The binder covers a surface of a phage head-tail adaptor from the Terrabacteria group where a short acidic helix sits among strands and loops.

Target sequence: MALNKFSPEQFNRQAQFGTALPTINPNTGASGTQFKPQFVLWCMPYTRTNTQNVSLLGTDFEDTIQIVIRHNPLIDKGLLVQYQDQLYQIVNLSLDDSNQIVTYDILTLQINERVGKKHG

The starting design, an antibody Fv: VH: QVQLVQSGAEVKKPGSSVKVSCKASGGNISYRGVSWVRQAPGQGLEYLGYINADQGLIRYNQKFKGRVTITADKSTSTAYMELSSLRSEDTAVYYCARDEYNNYKGGRREYWGQGTMVTVSS VL: DVVMTQSPLSLPVTLGQPASISCRSSQSLVDSDGNNSLYWFQQRPGQSPRRLIYKGSNRDSGVPDRFSGSGSGTDFTLKISRVEAEDVGVYYCMQRLQGPRTFGQGTKLEIK

Predicted starting complex, target first:
């Protein structure tokens, strides 16, 4: 019911999905990791509420956002997501398995702080 | 690097309103959100609210319920904080802040505007 | 609201000596991921605040390693291993586990 309110025009952002790969700095020999994109999907930001913001007791985890994609079977929680120049990990994946013709996935993304750091 | 530039100092009468702007520039623009904090002269820090316009997320400190309005214009990378029904105790420096993370450059860092002095006097 | 209590409120320190600031929250700051939602800020005279520590013990980029955060749950400590002249200012702890975000009263660090 709620998810069938998304129009095609709202899916006007892109998210890159991929994995982390080990890297070696050719000048120093230092090891690290780098994001390797594997595919791109159109998405939209998921608005958490349409109710009035009359009073709010807390902040959400400011390190998390939600996006919506059309259902895609390639998505699992092991993938990293680059969205609006920020790298995220998937901490929740809400799949729509209803009998609707068009279904959506809601991804909860958390900032990934590990990729790009040098590791021994 | 991200830079947050706020609007200039304002002197206001009790009962009026003030609107402070916070423009982000430099580096990659992030939609991670903007926080607003104030500091009365000689006092500590007090949180006002938070906006992430991309996610439609707005949070206010209930202490200011009904008097504070936080908005953003994504096309200009500018956030706004408006405080209405001003009182003398609203005299403070108002700051905006944005938490940023770059996996490859700079790591995690919070950027603060320079502050906007708002003086409420009869 | 979660109350954040700092001690001491005034901290005179000799250059080159260690300094320690305590922060206690009225309730646990451990989030659902096991992270401490506790943050430390420095405000030098006449400047905007600057975040030093996020999530209990992680330094912001560009923060010298003489600053360290420790603790868990309700009791947290900011340590400066060797105080330098530029460390003069007011230090604040903050929680953002429960809204609204709340700050401690501040600890004024001064050189003796």
């Amino acid at each position: 019911m709620a998810l069938n309110k998304f129009s095609p025009e709202q899916f006007n952002r892109q998210a890159q999905f991929g994995t982390a790969l080990p890297t070696i700095n050719p000048n120093t020999g230092a090891s690290g990791t780098q994001f390797k994109p594997q595919f791109v999907l159109w998405c939209m930001p998921y608005t958490r509420t349409n109710t009035q913001n009359v009073s709010l007791l807390g902040t959400d985890f400011e390190d998390t956002i939600q996006i919506v994609i059309r259902h895609n079977p390639l998505i699992d929680k092991g993938l990293l997501v680059q969205y609006q120049d920020q790298l995220y990990q998937i901490v929740n994946l809400s799949l729509d398995d209803s009998n609707q013709i068009v279904t959506y996935d809601i991804l909860t993304l958390q900032i990934n702080e590990r990729v790009g750091k040098k590791h021994g | 690097q991200v830079q947050l530039v706020q609007s200039g100092a304002e002197v206001k009468k009790p009962g009026s309103s003030v609107k402070v702007s916070c423009k982000a520039s430099g580096g990659n623009i992030s939609y991670r959100g903007v926080s607003w904090v104030r500091q009365a002269p000689g006092q500590g820090l007090e949180y006002l609210g938070y906006i992430n316009a991309d996610q439609g997320l707005i949070r206010y400190n209930q202490k200011f319920k009904g008097r504070v309005t936080i908005t953003a214009d994504k096309s200009t990378s500018t956030a706004y904080m408006e405080l209405s029904s001003l009182r003398s105790e609203d005299t403070a420096v108002y700051y905006c802040a944005r938490d940023e993370y770059n996996n490859y450059k700079g790591g995690r860092r919070e950027y603060w505007g320079q502050g906007t002095m708002v003086t409420v006097s009869s | 609201d979660v109350v954040m209590t700092q001690s001491p409120l005034s901290l005179p320190v000799t250059l080159g000596q260690p300094a320690s600031i305590s922060c206690r929250s009225s309730q646990s700051l451990v989030d659902s991921d096991g992270n401490n939602s506790l943050y430390w800020f420095q405000q030098r005279p006449g400047q905007s605040p600057r975040r030093l520590i996020y999530k209990g013990s992680n330094r912001d980029s560009g923060v010298p390693d003489r600053f360290s955060g420790s603790g868990s749950g309700t009791d947290f400590t900011l340590k400066i291993s060797r105080v330098e002249a530029e460390d003069v200012g007011v230090y604040y702890c903050m929680q953002r586990l429960q809204g609204p975000r709340t700050f401690g009263q501040g600890t004024k660090l001064e050189i003796k």

All structures and binding changes here are computed predictions, not observations. Binder residues carry H: (heavy chain) or L: (light chain), target residues have no prefix, and numbering is sequential along each chain. Each variant is made from the template, the best design so far.

The first replacement is H:N52->D in CDR-H2, where asparagine only grazes I65. The predicted effect is strongly negative, and no reliable binding arrangement emerges. The acidic surface nearby may repel the added charge.

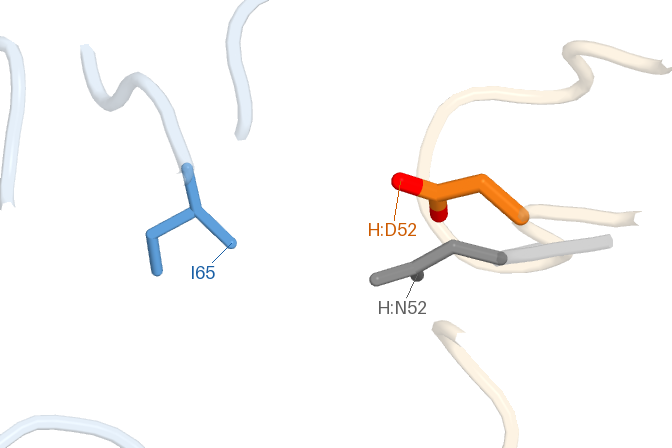
H:N52->D laid onto the template's pose near I65, with the old side chain gray, the new orange and the target blue. These views use one predicted model apiece and draw its polar contacts as dashes; only those that persist from model to model count as bonds in the text.

H:R32->F/L:Q98->K changes a CDR-H1 arginine that salt-bridges D63, hydrogen-bonds to the E62 backbone and rests against I111, plus a CDR-L3 glutamine brushing L57. The modelled interaction gets much weaker, leaving the complex uncertain. Losing the arginine's charge pairing is a likely cause, though neither replacement is isolated.

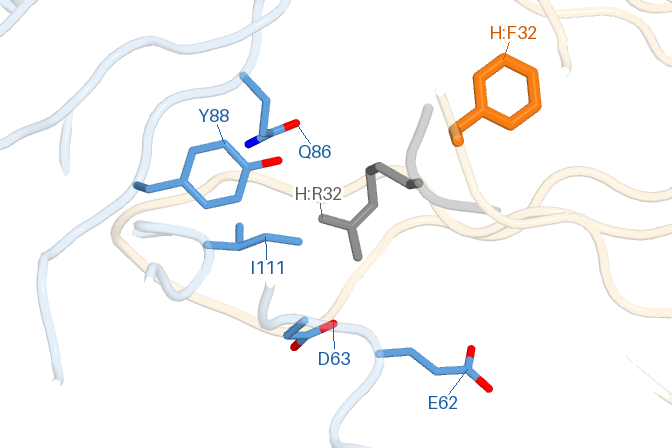
H:R32->F overlaid on the template's pose, with E62, D63 and I111.

In H:R59->K/H:Y101->R, the CDR-H2 arginine just reaches N53, while the CDR-H3 tyrosine lies against I111 and E113 and hydrogen-bonds to the latter's backbone. The predicted effect is sharply negative. The new contacts cannot be trusted, but the tyrosine has more to lose and is the likelier cause.

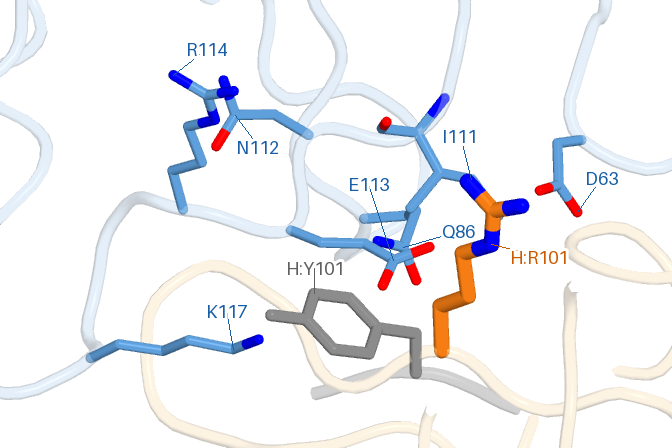
H:Y101->R overlaid on the template's pose, with I111 and E113.

H:R32->I/H:R59->N replaces both the arginine paired with D63 and the one near N53. The modelled interaction becomes far weaker, with no dependable placement. Removing two positive charges probably suits this acidic site poorly.

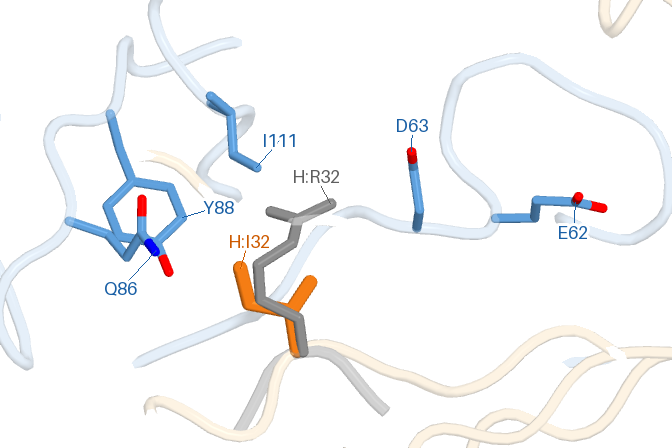
H:R32->I with E62, D63 and I111.

H:N52->W puts a large ring where asparagine skims I65. The predicted effect is negative. Tryptophan contacts E62, T64 and I65, but H:R32 loses I111, suggesting that the bulk disturbs its neighbours.

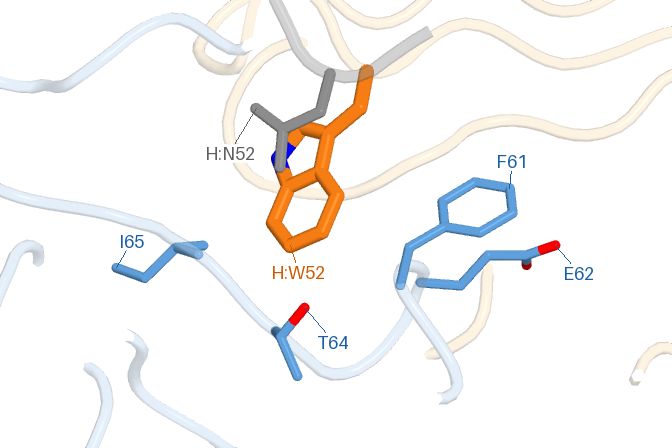
H:N52->W with E62, T64 and I65.

L:D31->L changes a CDR-L1 aspartate with no lasting target contact. The modelled interaction gets stronger, and this variant becomes the template. Leucine settles against T59 and D60, and L:K55 also reaches D60. The swap plausibly adds packing while removing repulsion between acids.

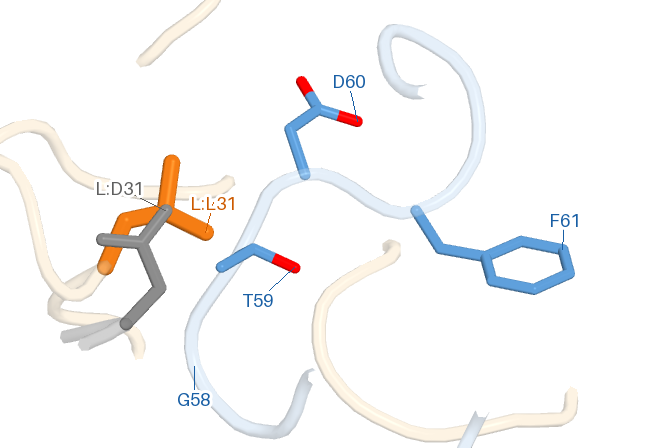
L:D31->L with G58, T59, D60 and F61.

Next comes H:N103->H/L:R96->N. The CDR-H3 asparagine touches L87 and V115 and hydrogen-bonds to the N112 and V115 backbones; the CDR-L3 arginine salt-bridges D60, E62 and D63. The pair has a negative predicted effect. Histidine keeps L87 and the V115 bond, while L:N96 offers only a hydrogen bond to E62. The lost salt bridges may matter most, though both replacements could contribute.

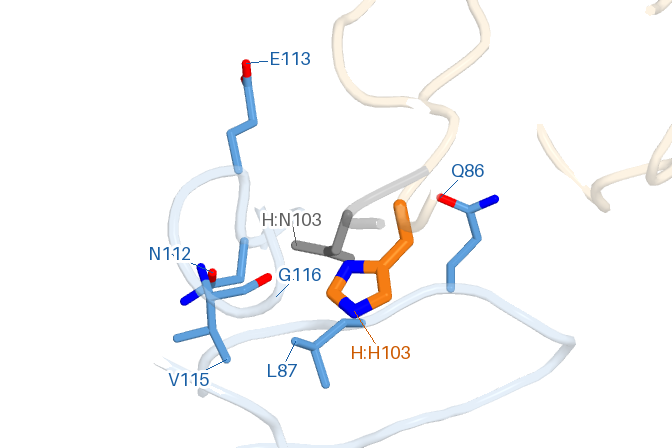
H:N103->H with L87, N112 and V115.

H:N103->V alone replaces that same backbone-binding asparagine. The modelled interaction weakens. Valine leans on Q86 and L87 without the hydrogen bonds, and neighbouring H:Y104 loses contacts. Its short, branched shape may fit this loop poorly.

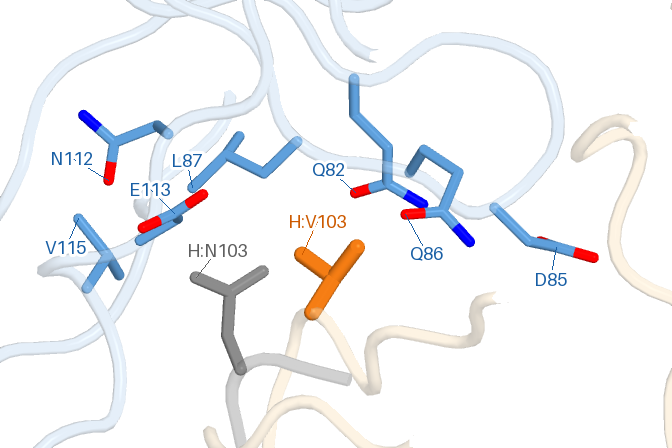
H:N103->V with Q86, L87 and N112.

H:G33->P/H:N52->H alters a CDR-H1 glycine without steady contacts and the asparagine beside I65. The predicted effect is positive, and both replacements enter the template. Proline merely brushes E62, and histidine I65, so contacts explain little. Proline might stiffen the loop carrying H:R32, but the credit cannot be divided.

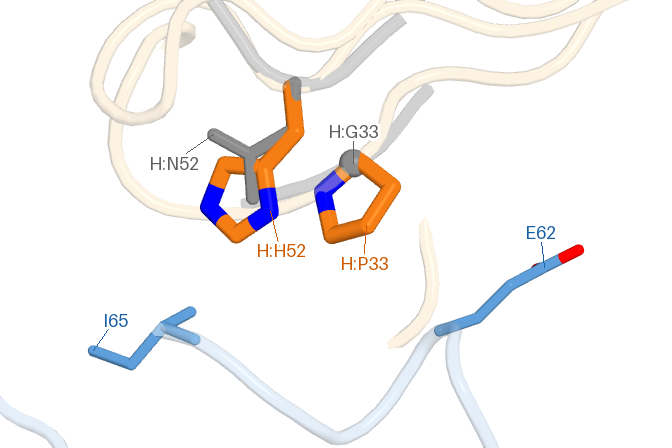
H:G33->P/H:N52->H with E62 and I65.

H:K105->T/L:P100->Q changes residues in CDR-H3 and CDR-L3, neither in steady contact with the target. The modelled interaction strengthens, and both are carried forward. Threonine scarcely reaches G116, and glutamine makes no lasting contact. Elsewhere, H:P33 now rests on E62 and L:Q98 on L57, while H:L57 and H:Y104 lose contacts, so the benefit may come from loops resettling.

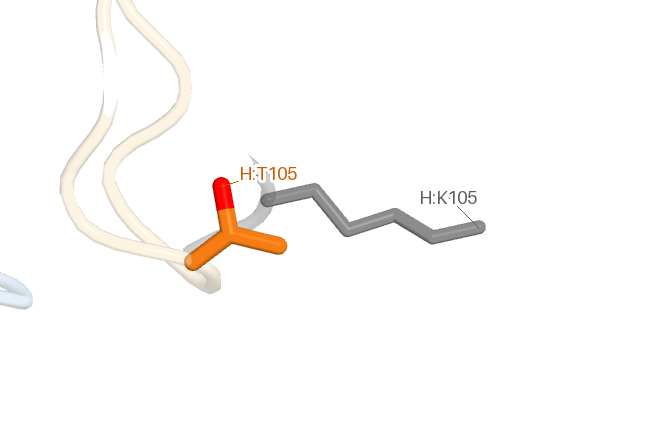
H:K105->T, with no target residue close enough to draw.

H:H52->W/H:Y101->Q replaces the histidine grazing I65 and the tyrosine lying across I111 and E113. Here the predicted effect is negative. Tryptophan again meets E62, T64 and I65, while glutamine bonds to the L87 and N112 backbones but lacks the ring's packing. Crowding at the first position or lost packing at the second could be responsible.

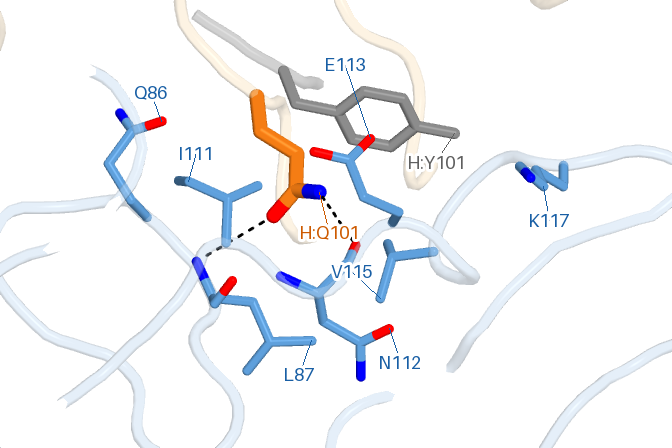
H:Y101->Q with L87, I111, N112 and E113.

H:H52->Y/H:D54->Q changes the same histidine and a CDR-H2 aspartate that salt-bridges R13, touches P45 and hydrogen-bonds to Y83 and Q84. The modelled interaction gets much weaker, and the binder cannot be placed reliably. Neutral glutamine cannot keep the salt bridge, a plausible cause alongside tyrosine's bulk.

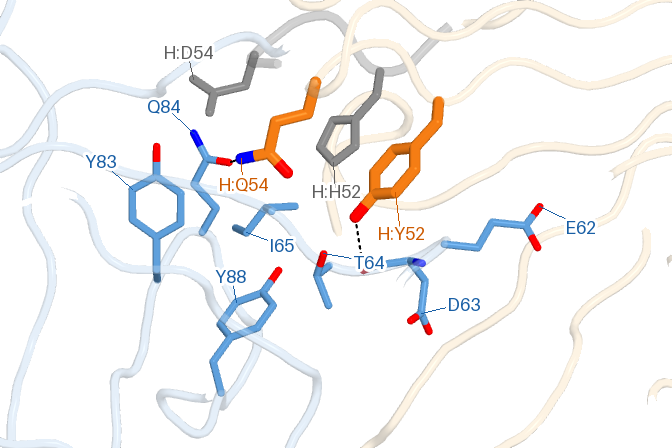
H:H52->Y/H:D54->Q with I65, Y83 and Q84.

In H:L57->Q/H:G107->K, the CDR-H2 leucine lightly touches R48 and N53, and the CDR-H3 glycine has no steady partner. The predicted effect is roughly neutral, so the template stays. Glutamine skims R48 and F61, and lysine finds no partner. Contacts gained elsewhere may offset those lost by H:N103.

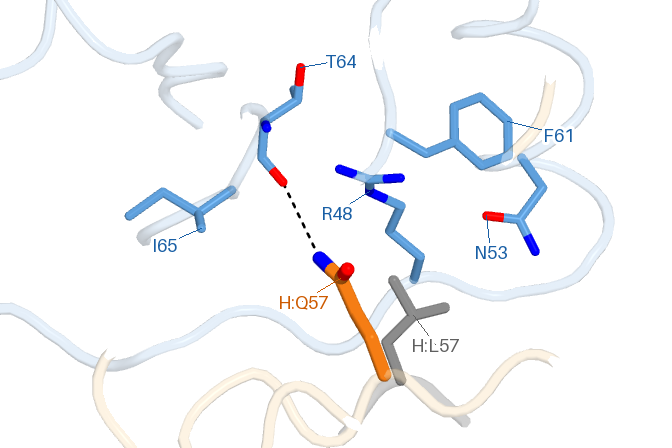
H:L57->Q with R48, N53 and F61.

H:R32->L/H:D54->W replaces the residues paired with D63 and R13, respectively. A large negative predicted effect follows, with no trustworthy complex. Hydrophobic side chains can form neither salt bridge, which probably explains the drop.

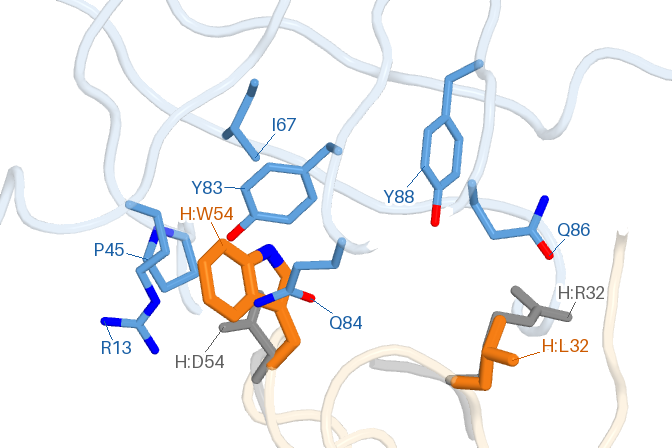
H:R32->L/H:D54->W overlaid on the template's pose, with R13, Y83, Q84 and Q86.

H:N103->M changes the asparagine that now bonds to the backbones of N112, V115 and G116. The modelled interaction is essentially unchanged, and the template is kept. Methionine lies against Q82 and L87, while H:Y101 gains contacts with N112 and V115. A flexible chain apparently allows the lost bonds to be compensated better than valine does.

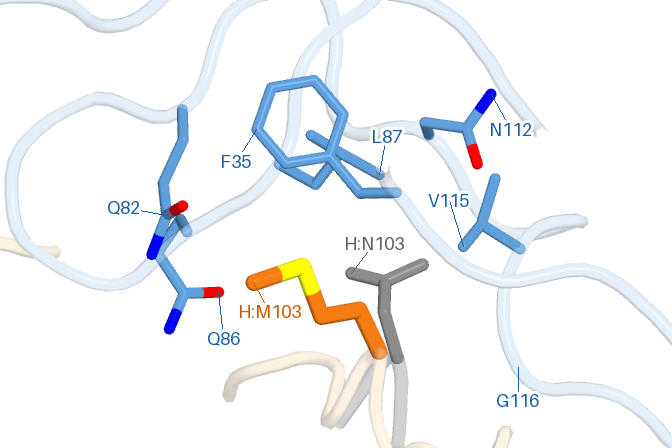
H:N103->M with Q82, L87, N112 and V115.

H:G56->N/L:Y39->N replaces a CDR-H2 glycine grazing T47 and a CDR-L1 tyrosine hydrogen-bonded to D60. The predicted effect is about neutral, and neither is retained. H:N56 rests against T47 while L:N39 loses the D60 bond, perhaps an even trade.

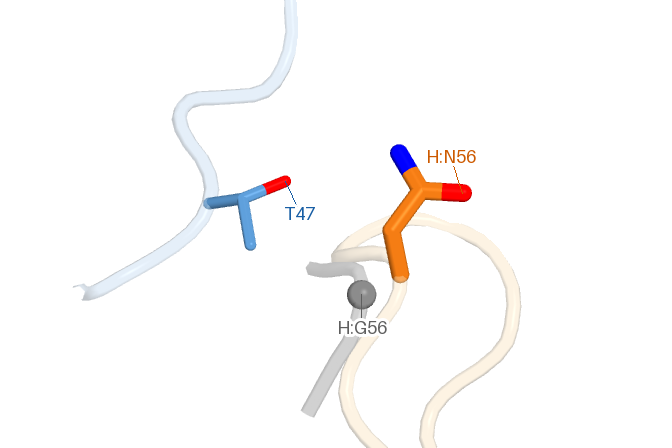
H:G56->N with T47.

The best design combines H:G33->P/H:N52->H/H:K105->T/L:D31->L/L:P100->Q. Its modelled interaction is far stronger than the starting design's, and its interface is predicted with confidence.

Final sequence: VH: QVQLVQSGAEVKKPGSSVKVSCKASGGNISYRPVSWVRQAPGQGLEYLGYIHADQGLIRYNQKFKGRVTITADKSTSTAYMELSSLRSEDTAVYYCARDEYNNYTGGRREYWGQGTMVTVSS VL: DVVMTQSPLSLPVTLGQPASISCRSSQSLVLSDGNNSLYWFQQRPGQSPRRLIYKGSNRDSGVPDRFSGSGSGTDFTLKISRVEAEDVGVYYCMQRLQGQRTFGQGTKLEIK

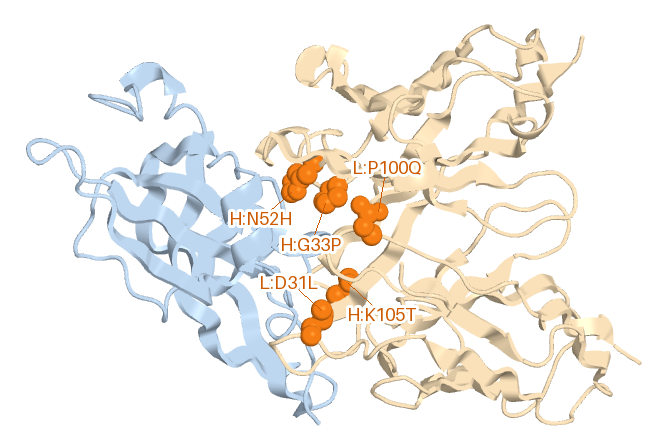
The whole final complex, target pale blue and binder pale orange, with side chains that differ from the start as orange spheres.

Against this target, the predictions favor positive side chains facing D60, E62, D63 and E113, supplied by H:R32, H:R108, L:K55, L:R96 and L:R101. They also favor an acid at H:54 facing R13 and a tyrosine at H:101 over I111, although the evidence for all these comes from contacts or paired replacements. Leucine is preferred to aspartate at L:31, and H:103 accepts asparagine or flexible methionine better than valine. H:P33 with H:H52, and H:T105 with L:Q100, are favored as pairs. The predictions argue against an acid or a bulky ring at H:52, and against trading the salt bridges of H:R32, H:D54 or L:R96 for neutral side chains.